# Minibinder design against an Activator of Hsp90 ATPase homologue 1/2-like protein

The target was the Activator of Hsp90 ATPase homologue 1/2-like C-terminal domain-containing protein from Alteromonadales.

Target sequence: MSNNIDSIVREVTFNAPIEQVWKAITCPEEIQLWFGSAASFELQQGEQGYFEWEEECEGRFAMRIETVSPPNYFAWRWMYQQDAVFDEATSTLVEWALTSTQSGGTQLTLTESGFAQTKHKQDNVKGWQQELADLEHYLN

Starting binder sequence: SEEEERKEYEEVLRPILIEIAIRRFGMDEEEAEELVSKILKRMSLRVLRRFMKRYRKSPKGADEVREELVKIIREFEKQ

Predicted starting complex, target first:
Amino acid sequence: MSNNIDSIVREVTFNAPIEQVWKAITCPEEIQLWFGSAASFELQQGEQGYFEWEEECEGRFAMRIETVSPPNYFAWRWMYQQDAVFDEATSTLVEWALTSTQSGGTQLTLTESGFAQTKHKQDNVKGWQQELADLEHYLN
Amino acid sequence: SEEEERKEYEEVLRPILIEIAIRRFGMDEEEAEELVSKILKRMSLRVLRRFMKRYRKSPKGADEVREELVKIIREFEKQ
């Protein structure tokens, strides 16, 4: 884990209520309808799973559930290298923070931290831009 | 065009989803079409491409897509 590369931070507001947004980002069956990958995991702290892409880079990216605090906070760690065994030391941390808005919608903050390589961050800046746009489409 | 591409992919996936909804979940035709239209409407073109690539890759890939679609319908039926 490197302290020298800044985190990615994205903020998005949805009209959807927090329970809908929570399910969209934590249920693998829903995740794979907006996220660019198939997802396979049990939603429980410490469980390992994977994301699997077909289009850009065919392979599996190992992940581990770090925290599940419904409906406000969900975090995982995942690998940059496809088909690698999960290794906490080289993984990055992805955090999803949700709060309800006064209008009944949801504010989401996505953070990814712990990048060891600038290229990894640069790739994921572009990736999250696409993924969050697709999540907005999915929830509307 | 992307509009034509989406239409092509939906024309492949729609009857598969409807068959699953009717045969595996006991829905009538109207219920199945309503649910399937809801599911397809929420899929981005990128997601449709992923399903189509896997579906067309091999008979095994097609079976895997069908089983994923079963899981998706099960999730949406609960709602």
């Amino acid at each position: 884990m490197s302290n020298n590369i800044d985190s990615i931070v994205r903020e998005v507001t949805f009209n959807a209520p927090i329970e809908q947004v929570w399910k969209a980002i934590t249920c693998p069956e829903e995740i794979q309808l907006w996220f660019g990958s198939a997802a396979s995991f049990e939603l429980q702290q410490g469980e390992q799973g994977y994301f699997e892409w077909e289009e850009e880079c065919e392979g599996r990216f190992a992940m581990r559930i770090e925290t599940v605090s419904p409906p406000n906070y969900f975090a995982w760690r995942w690998m940059y290298q496809q088909d690698a065994v999960f290794d906490e030391a080289t993984s990055t941390l992805v955090e999803w923070a949700l709060t309800s808005t006064q209008s009944g919608g949801t504010q989401l903050t996505l953070t990814e931290s712990g990048f060891a390589q600038t290229k990894h961050k640069q790739d994921n800046v572009k990736g999250w831009q696409q993924e969050l746009a697709d999540l907005e489409h999915y929830l509307n | 065009s992307e509009e034509e591409e989406r239409k092509e992919y939906e024309e492949v996936l729609r009857p598969i989803l409807i068959e699953i909804a009717i045969r595996r979940f006991g829905m009538d035709e109207e219920e199945a079409e309503e649910l399937v239209s809801k599911i397809l409407k929420r899929m981005s073109l990128r997601v449709l491409r992923r399903f189509m690539k896997r579906y067309r890759k091999s008979p095994k890939g097609a079976d895997e897509v069908r089983e994923e679609l079963v899981k998706i319908i099960r999730e949406f039926e609960k709602q």

All structures and outcomes here were predicted by computer, and none was tested experimentally.

## Helix 4 and the binder's periphery

The first candidate, with histidine in place of the binder's Phe76, was predicted to be a far worse binder than the starting design, which served as the initial reference. From helix 4, Phe76 had rested against the target's Leu33 and Tyr138. With histidine, no reliable complex was obtained. A smaller, polar ring may have been a poor partner for that nonpolar surface.

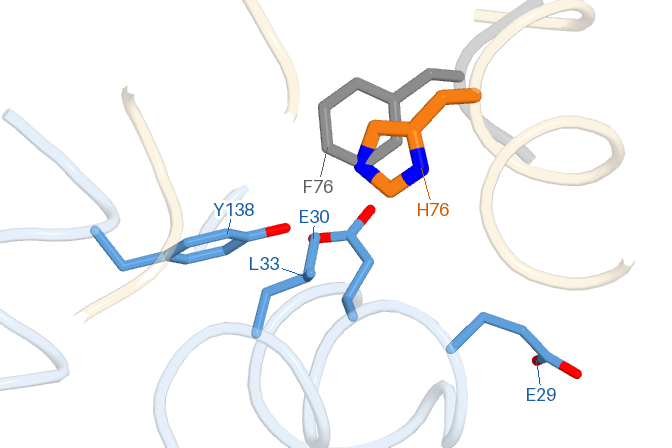
Histidine in place of Phe76 near the target's Glu29, Glu30, Leu33 and Tyr138, with the old side chain gray, the new one orange and target residues blue. Each close-up shows one of several predicted models, with close polar atoms joined by dashes; the description keeps to bonds found in a majority of the models.

For the variant with histidine in place of Ile72, predicted binding deteriorated sharply. This binder residue, one turn earlier in helix 4, had also lain against the target's Leu33, and the candidate could not be placed on the target with confidence. Pressing polar ring nitrogens against a leucine was probably costly.

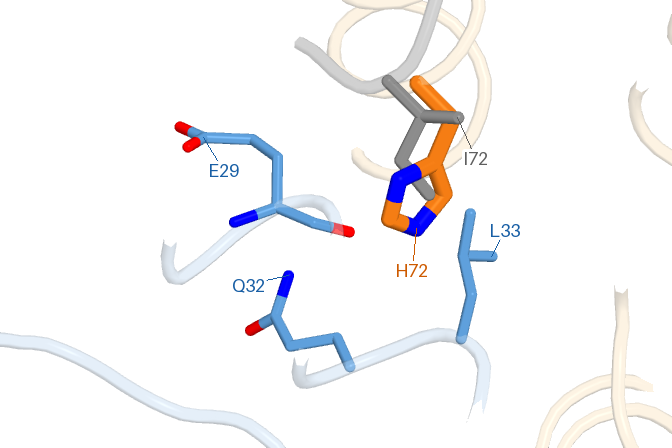
Histidine in place of Ile72, with the target's Glu29, Gln32 and Leu33.

As far as binding the target went, glutamate in place of Pro15 together with alanine in place of Arg74 was predicted to be beneficial. Neither binder position, in helices 1 and 4 respectively, touched the target consistently before or after. Elsewhere, the binder's Arg54 settled against the target's Glu54, while its Phe76 lost contact with the target's Tyr138. These shifts offered no clear explanation. Removing a proline can steady a helix, and alanine suits helices well, but neither substitution was tested alone. This candidate became the reference.

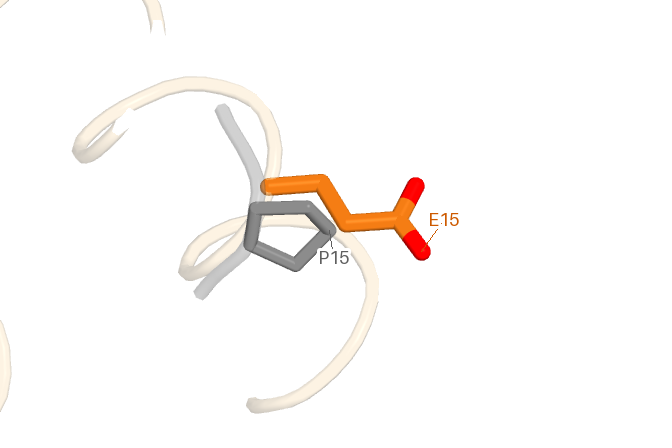
Glutamate in place of Pro15, with no target residue near enough to be drawn.

The candidate with aspartate in place of Glu75 was modelled as a much poorer binder. In helix 4, Glu75 had formed a salt bridge with the target's Lys23 and lain against its Cys27 and Glu29, despite the nearby negative charges of Glu29 and Glu30. The shorter aspartate kept the salt bridge but lost Cys27. Hydrogen bonds from binder Arg46 to the target's Trp34 backbone and from binder Glu68 to the target's Gln32 also disappeared. Side-chain length apparently mattered even when charge was preserved.

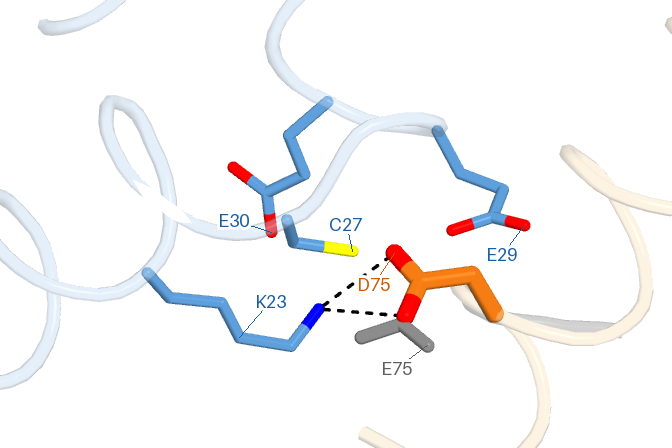
Aspartate in place of Glu75, with the target's Lys23, Cys27, Glu29 and Glu30.

## The central loop, helix 3 and position 75

With proline in place of Ser44, binding was expected to weaken. Ser44, in the binder's loop between helices 2 and 3, had only grazed the target's Leu33, Asp134 and His137. Proline fitted more closely against the target's Trp34, Asp134 and His137, so added contact did not make a better design. Its rigid ring and lack of hydrogen-bond donors may have suited this loop poorly.

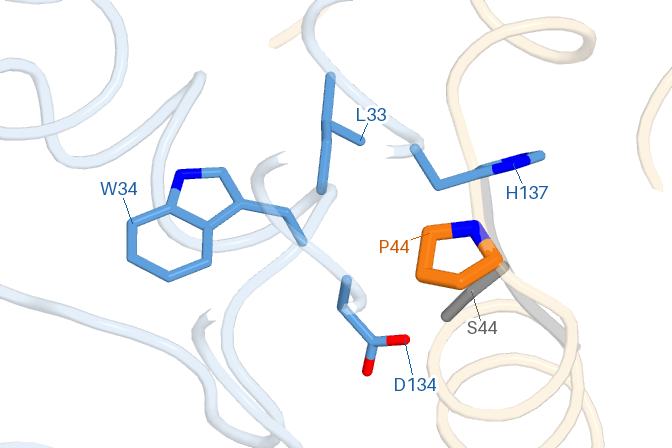
Proline in place of Ser44, with the target's Leu33, Trp34, Asp134 and His137.

Lysine in place of both Val47 and Arg54 was predicted to be highly detrimental to binding. In the binder's helix 3, Val47 had sat against the target's Leu33 and Trp34, while Arg54 had formed salt bridges with the target's Glu52 and Glu54. The candidate had no dependable binding arrangement. A long, charged side chain at the enclosed position 47 was a plausible cause, although this pair could not separate the two effects.

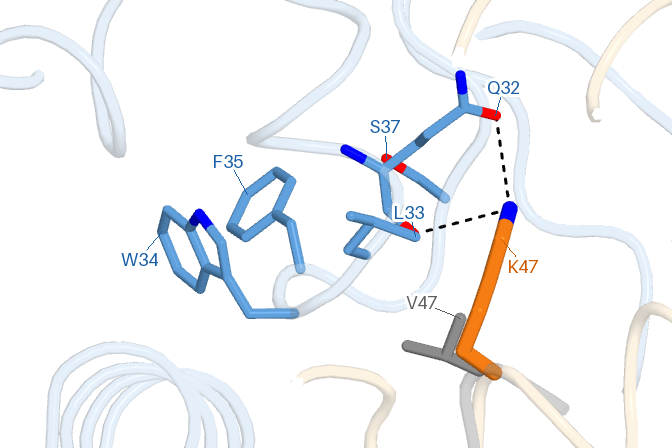
Lysine in place of Val47, with the target's Gln32, Leu33, Trp34, Phe35 and Ser37.

A candidate carrying lysine in place of Arg46 and isoleucine in place of Phe51, both in helix 3, was computed to be a worse binder. Lysine preserved the arginine's salt bridges to the target's Glu131 and Asp134 and its hydrogen bond to the Trp34 backbone, but leaned on the target's Gly36 instead of Gln130. Isoleucine lost the phenylalanine's faint contact with the target's Gln32 and Leu33. The binder's Arg42 gained a hydrogen bond to the target's Tyr138, and its Glu68 lost the one to Gln32. These modest changes did not single out either substitution.

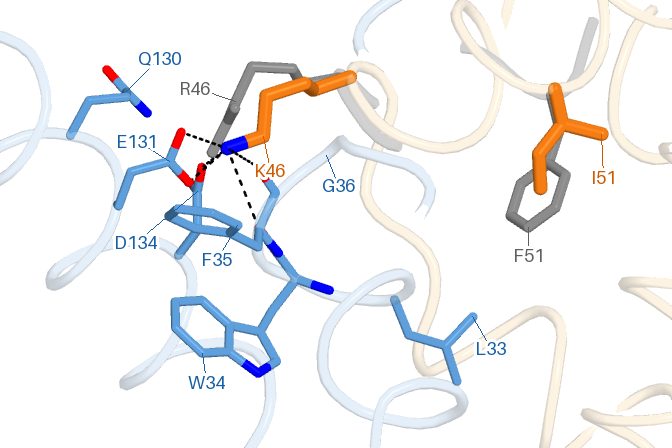
Lysine in place of Arg46 and isoleucine in place of Phe51, with target residues including Leu33, Trp34, Gly36, Gln130, Glu131 and Asp134.

For the variant with arginine in place of Glu75, predicted binding declined. Reversing the charge exchanged the salt bridge to the target's Lys23 for one to its Glu30, and left a positive group close to Lys23. New hydrogen bonds formed around the binder's central loop, but binder Arg54 lost its salt bridge to target Glu52 and binder Glu68 lost its bond to target Gln32. In a patch of mixed charge, the reversal seemed only to relocate the repulsion.

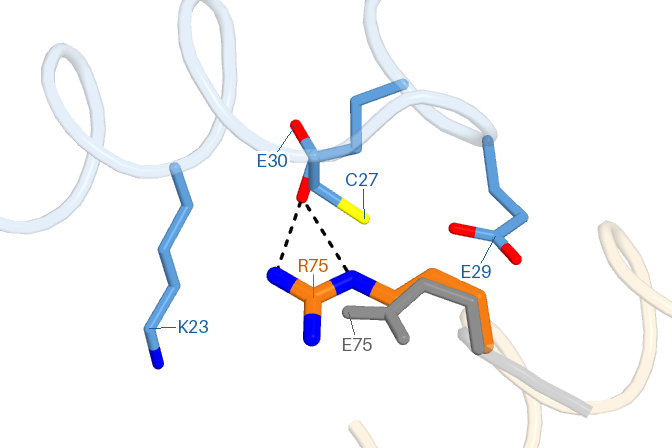
Arginine in place of Glu75, with the target's Lys23, Cys27, Glu29 and Glu30.

In terms of binding, tyrosine in place of Ser44 combined with glutamine in place of Arg50 was predicted to be very harmful. The binder's Arg50, in helix 3, had hydrogen bonded to the target's Gln32 backbone and stretched along its Ser37 and Glu54. No trustworthy complex emerged for the candidate. Tyrosine could have crowded the loop, and glutamine gave up both reach and positive charge beside an acidic surface; either or both might have been responsible.

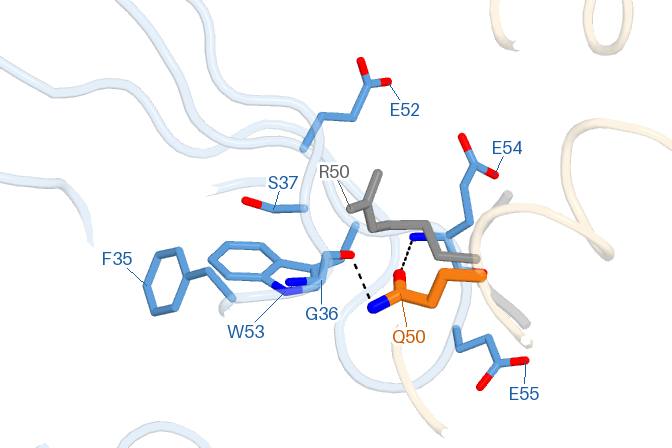
Glutamine in place of Arg50, with target residues including Gly36, Ser37, Glu52 and Glu54.

Isoleucine in place of Glu75 gave what was modelled as a weaker binder. It retained contact with the target's Cys27 and Glu29 and removed the repulsion between acids, but could not pair with the target's Lys23. The binder's Arg42, Arg54 and Glu68 also lost polar contacts, though its Lys41 gained one. Taken with the aspartate and arginine results, this suggested that glutamate worked by reaching Lys23 and covering Cys27 at once.

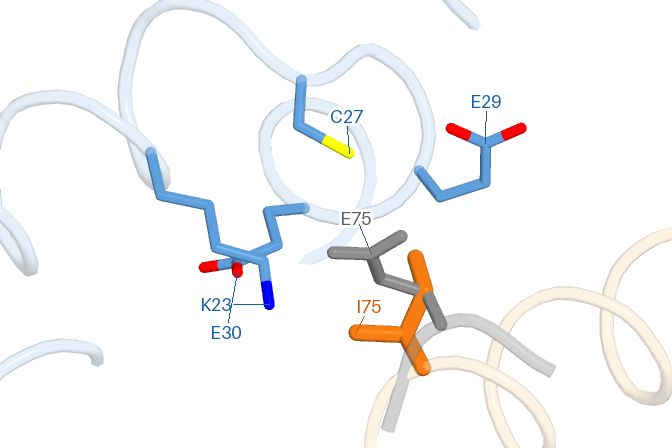
Isoleucine in place of Glu75, with the target's Lys23, Cys27, Glu29 and Glu30.

With aspartate in place of Ser44, expected binding fell steeply, and the binder's position on the target became uncertain. The serine had been close to the target's Asp134, so a negative charge there was probably repelled. Alongside the proline and tyrosine candidates, this pointed to a preference for a small, uncharged residue that left the loop unconstrained.

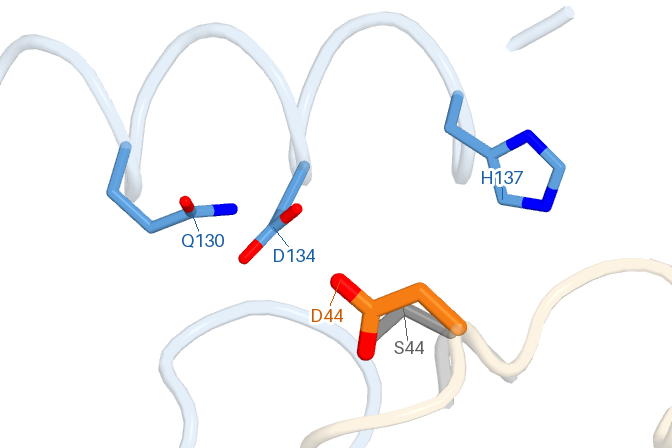
Aspartate in place of Ser44, with the target's Gln130, Asp134 and His137.

As for binding the target, tyrosine in place of Arg50 was predicted to be detrimental. The ring spread over the target's Gly36, Ser37, Ala38 and Glu54, and a hydrogen bond to the Ala38 backbone replaced the one to Gln32. Binder Lys41 and Phe76 also gained contacts, while binder Arg54 lost its salt bridge to target Glu52. The broader footprint may not have compensated for losing a positive charge near the target's glutamates.

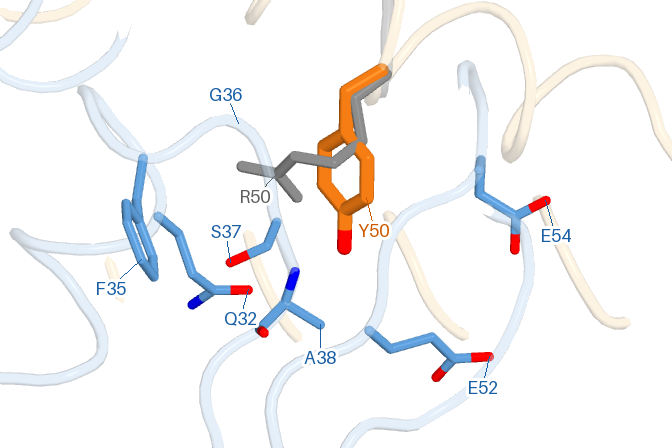
Tyrosine in place of Arg50, with target residues including Gln32, Gly36, Ser37, Ala38 and Glu54.

## Around the target's Leu33

The candidate with serine in place of Val47 was predicted to be a far better binder. Valine had offered only nonpolar contact with the target's Leu33 and Trp34. Serine still touched Leu33 and also hydrogen bonded to the target's backbone at Gln32, Leu33, Trp34 and Gly36. A target helix gives way to a loop here, and a small hydroxyl plausibly satisfied backbone groups left exposed at the helix end.

The surrounding fit changed too. Binder Ile39 reached target Leu33, the backbone of binder Ser44 bonded to that of Leu33, and the backbone of binder Lys41 bonded to target His137, although binder Arg50 lost its bond to the Gln32 backbone. This candidate became the reference.

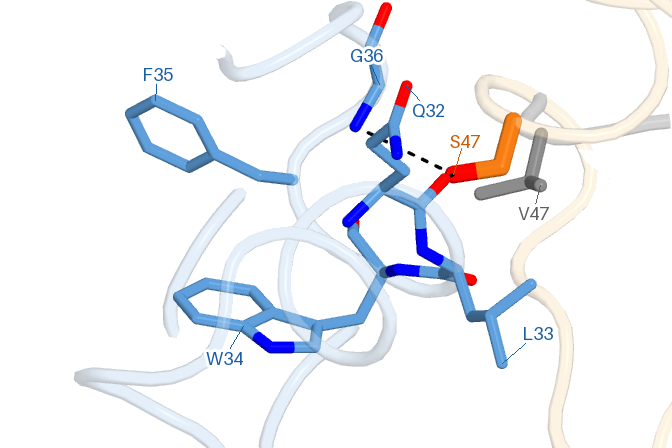
Serine in place of Val47, with the target's Gln32, Leu33, Trp34, Phe35 and Gly36.

For the variant with methionine in place of Phe76, predicted binding improved. In the reference, the phenylalanine touched only the target's Leu33, whereas methionine lay against both Leu33 and Glu30. Binder Arg50 also moved onto target Gly36 and gave up a hydrogen bond to Gln32. Unlike the earlier histidine, methionine kept the position nonpolar, and its flexibility probably allowed a closer fit. It was carried forward in the new reference.

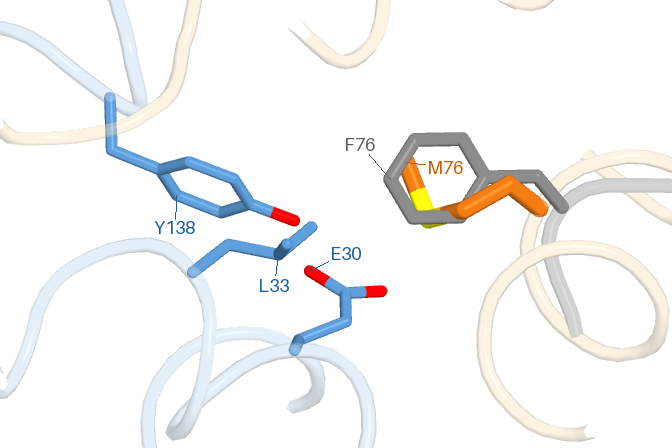
Methionine in place of Phe76, with the target's Glu30, Leu33 and Tyr138.

Where binding was concerned, lysine in place of Ile72 was computed to be severely damaging. The binder's isoleucine now covered the target's Glu29 as well as Leu33, and without it no convincing complex formed. A possible salt bridge to Glu29 did not rescue the candidate. As with histidine, the likely problem was a polar side chain where Leu33 needed a hydrophobic neighbor.

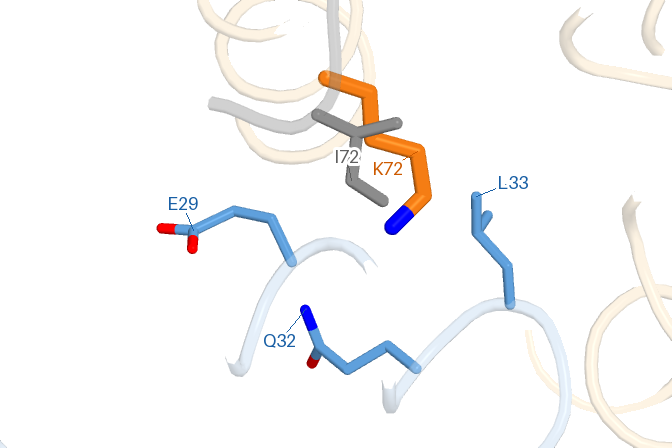
Lysine in place of Ile72, with the target's Glu29, Gln32 and Leu33.

## The rim and center of the interface

Lysine in place of Arg54, this time alone, was predicted to be a roughly neutral change. The lysine stayed against the target's Glu54 but lost the salt bridge, and binder Arg50 slipped off target Gly36. That salt bridge thus appeared dispensable. The result also implicated lysine at position 47 in the earlier pair, though the reference had changed since then. Arg54 was retained.

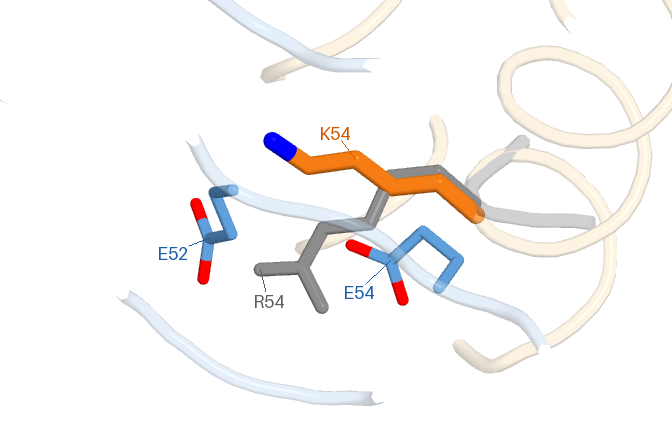
Lysine in place of Arg54, with the target's Glu52 and Glu54.

With histidine in place of both Arg42 and Met43, modelled binding deteriorated greatly. The binder's Arg42, at the end of helix 2, had rested on the target's Tyr138 and hydrogen bonded to it, including to its backbone. Met43, in the following loop, had lain against the target's Leu33. The candidate could not be positioned reliably. Histidine lacks both arginine's reach and methionine's pliable, nonpolar character, so either loss could have mattered.

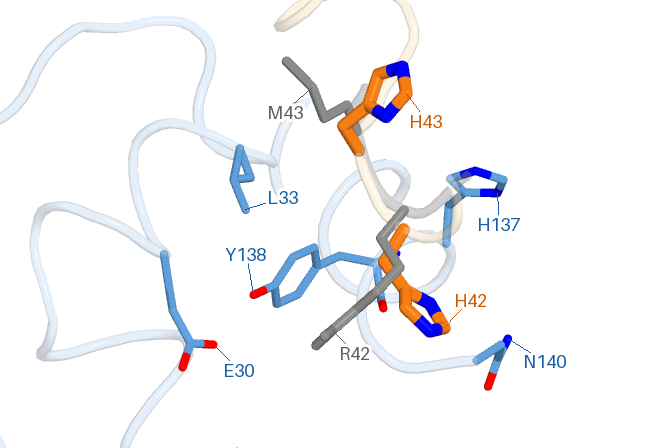
Histidine in place of Arg42 and Met43, with target residues including Leu33, His137 and Tyr138.

As far as binding went, valine in place of Ser47, a return to the starting residue, was predicted to be strongly detrimental. Nonpolar contact with the target's Leu33 and Trp34 replaced the serine's hydrogen bonds, and binder Ser44 lost its hold on the backbone of those same residues. New bonds from binder Ser44 to target Asp134 and from binder Arg50 to the target's backbone evidently did not compensate. The reversal supported the importance of serine at position 47.

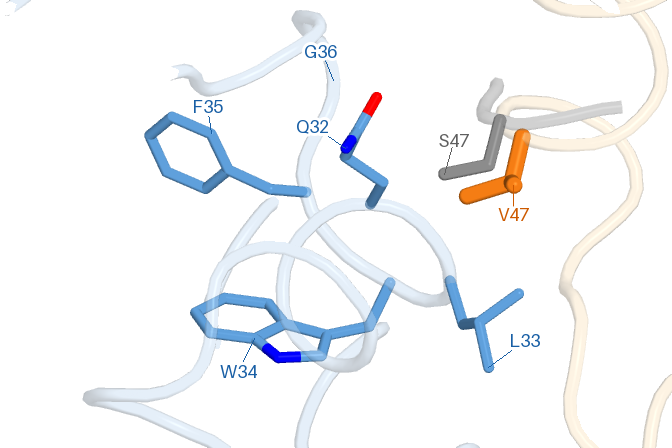
Valine in place of Ser47, with the target's Gln32, Leu33, Trp34, Phe35 and Gly36.

The candidate with glutamine in place of Glu68 was expected to bind about as well as the reference. Both side chains, in the binder's helix 4, merely brushed the target's Gln32 and Ala38, which probably explained why the charge mattered little. Binder Arg50 regained a hydrogen bond to target Gln32 and left Gly36. The substitution was not kept.

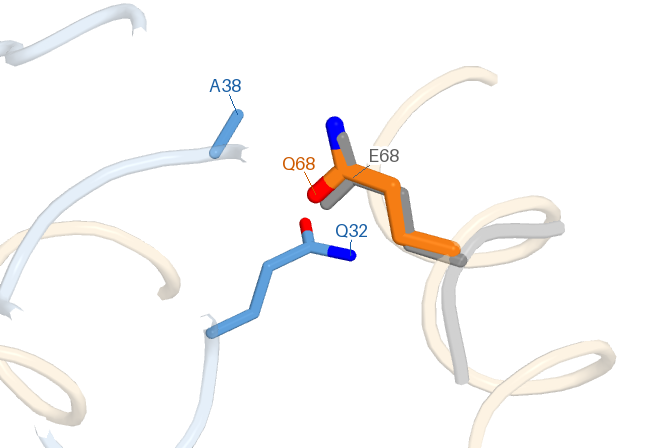
Glutamine in place of Glu68, with the target's Gln32 and Ala38.

## The resulting interface

The best design carried glutamate in place of Pro15, serine in place of Val47, alanine in place of Arg74 and methionine in place of Phe76. It was predicted to bind far better than the starting design, with a confidently modelled interface.

Final binder sequence: SEEEERKEYEEVLREILIEIAIRRFGMDEEEAEELVSKILKRMSLRSLRRFMKRYRKSPKGADEVREELVKIIAEMEKQ

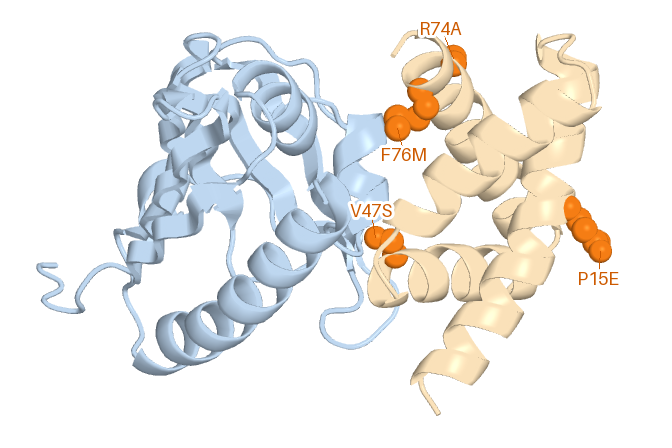
The whole final complex, with the target pale blue, the binder pale orange and side chains that differ from the start as orange spheres.

The predictions favored a binder that surrounded the target's Leu33 with nonpolar side chains, supplied by Ile39, Met43, Ile72 and Met76. Within that setting they favored a small hydroxyl at binder position 47, bonding to the target's backbone from Gln32 to Gly36, with another serine at position 44.

Around this center, the preferred binder had glutamate at 75 to reach the target's Lys23 and arginine at 50 beside the target's Ser37 and Glu54. It also kept Arg46 facing the target's Glu131 and Asp134, and Arg42 on the target's Tyr138, although those two were only changed in pairs. Binder positions 54 and 68 tolerated conservative substitutions.

The predictions argued against histidine or lysine at binder position 72, histidine at 76, valine and probably lysine at 47, proline or aspartate at 44, and shortening, neutralizing or reversing the charge of Glu75. Extra contact alone was a poor guide: the favored side chains matched the size and polarity of the target surface they faced.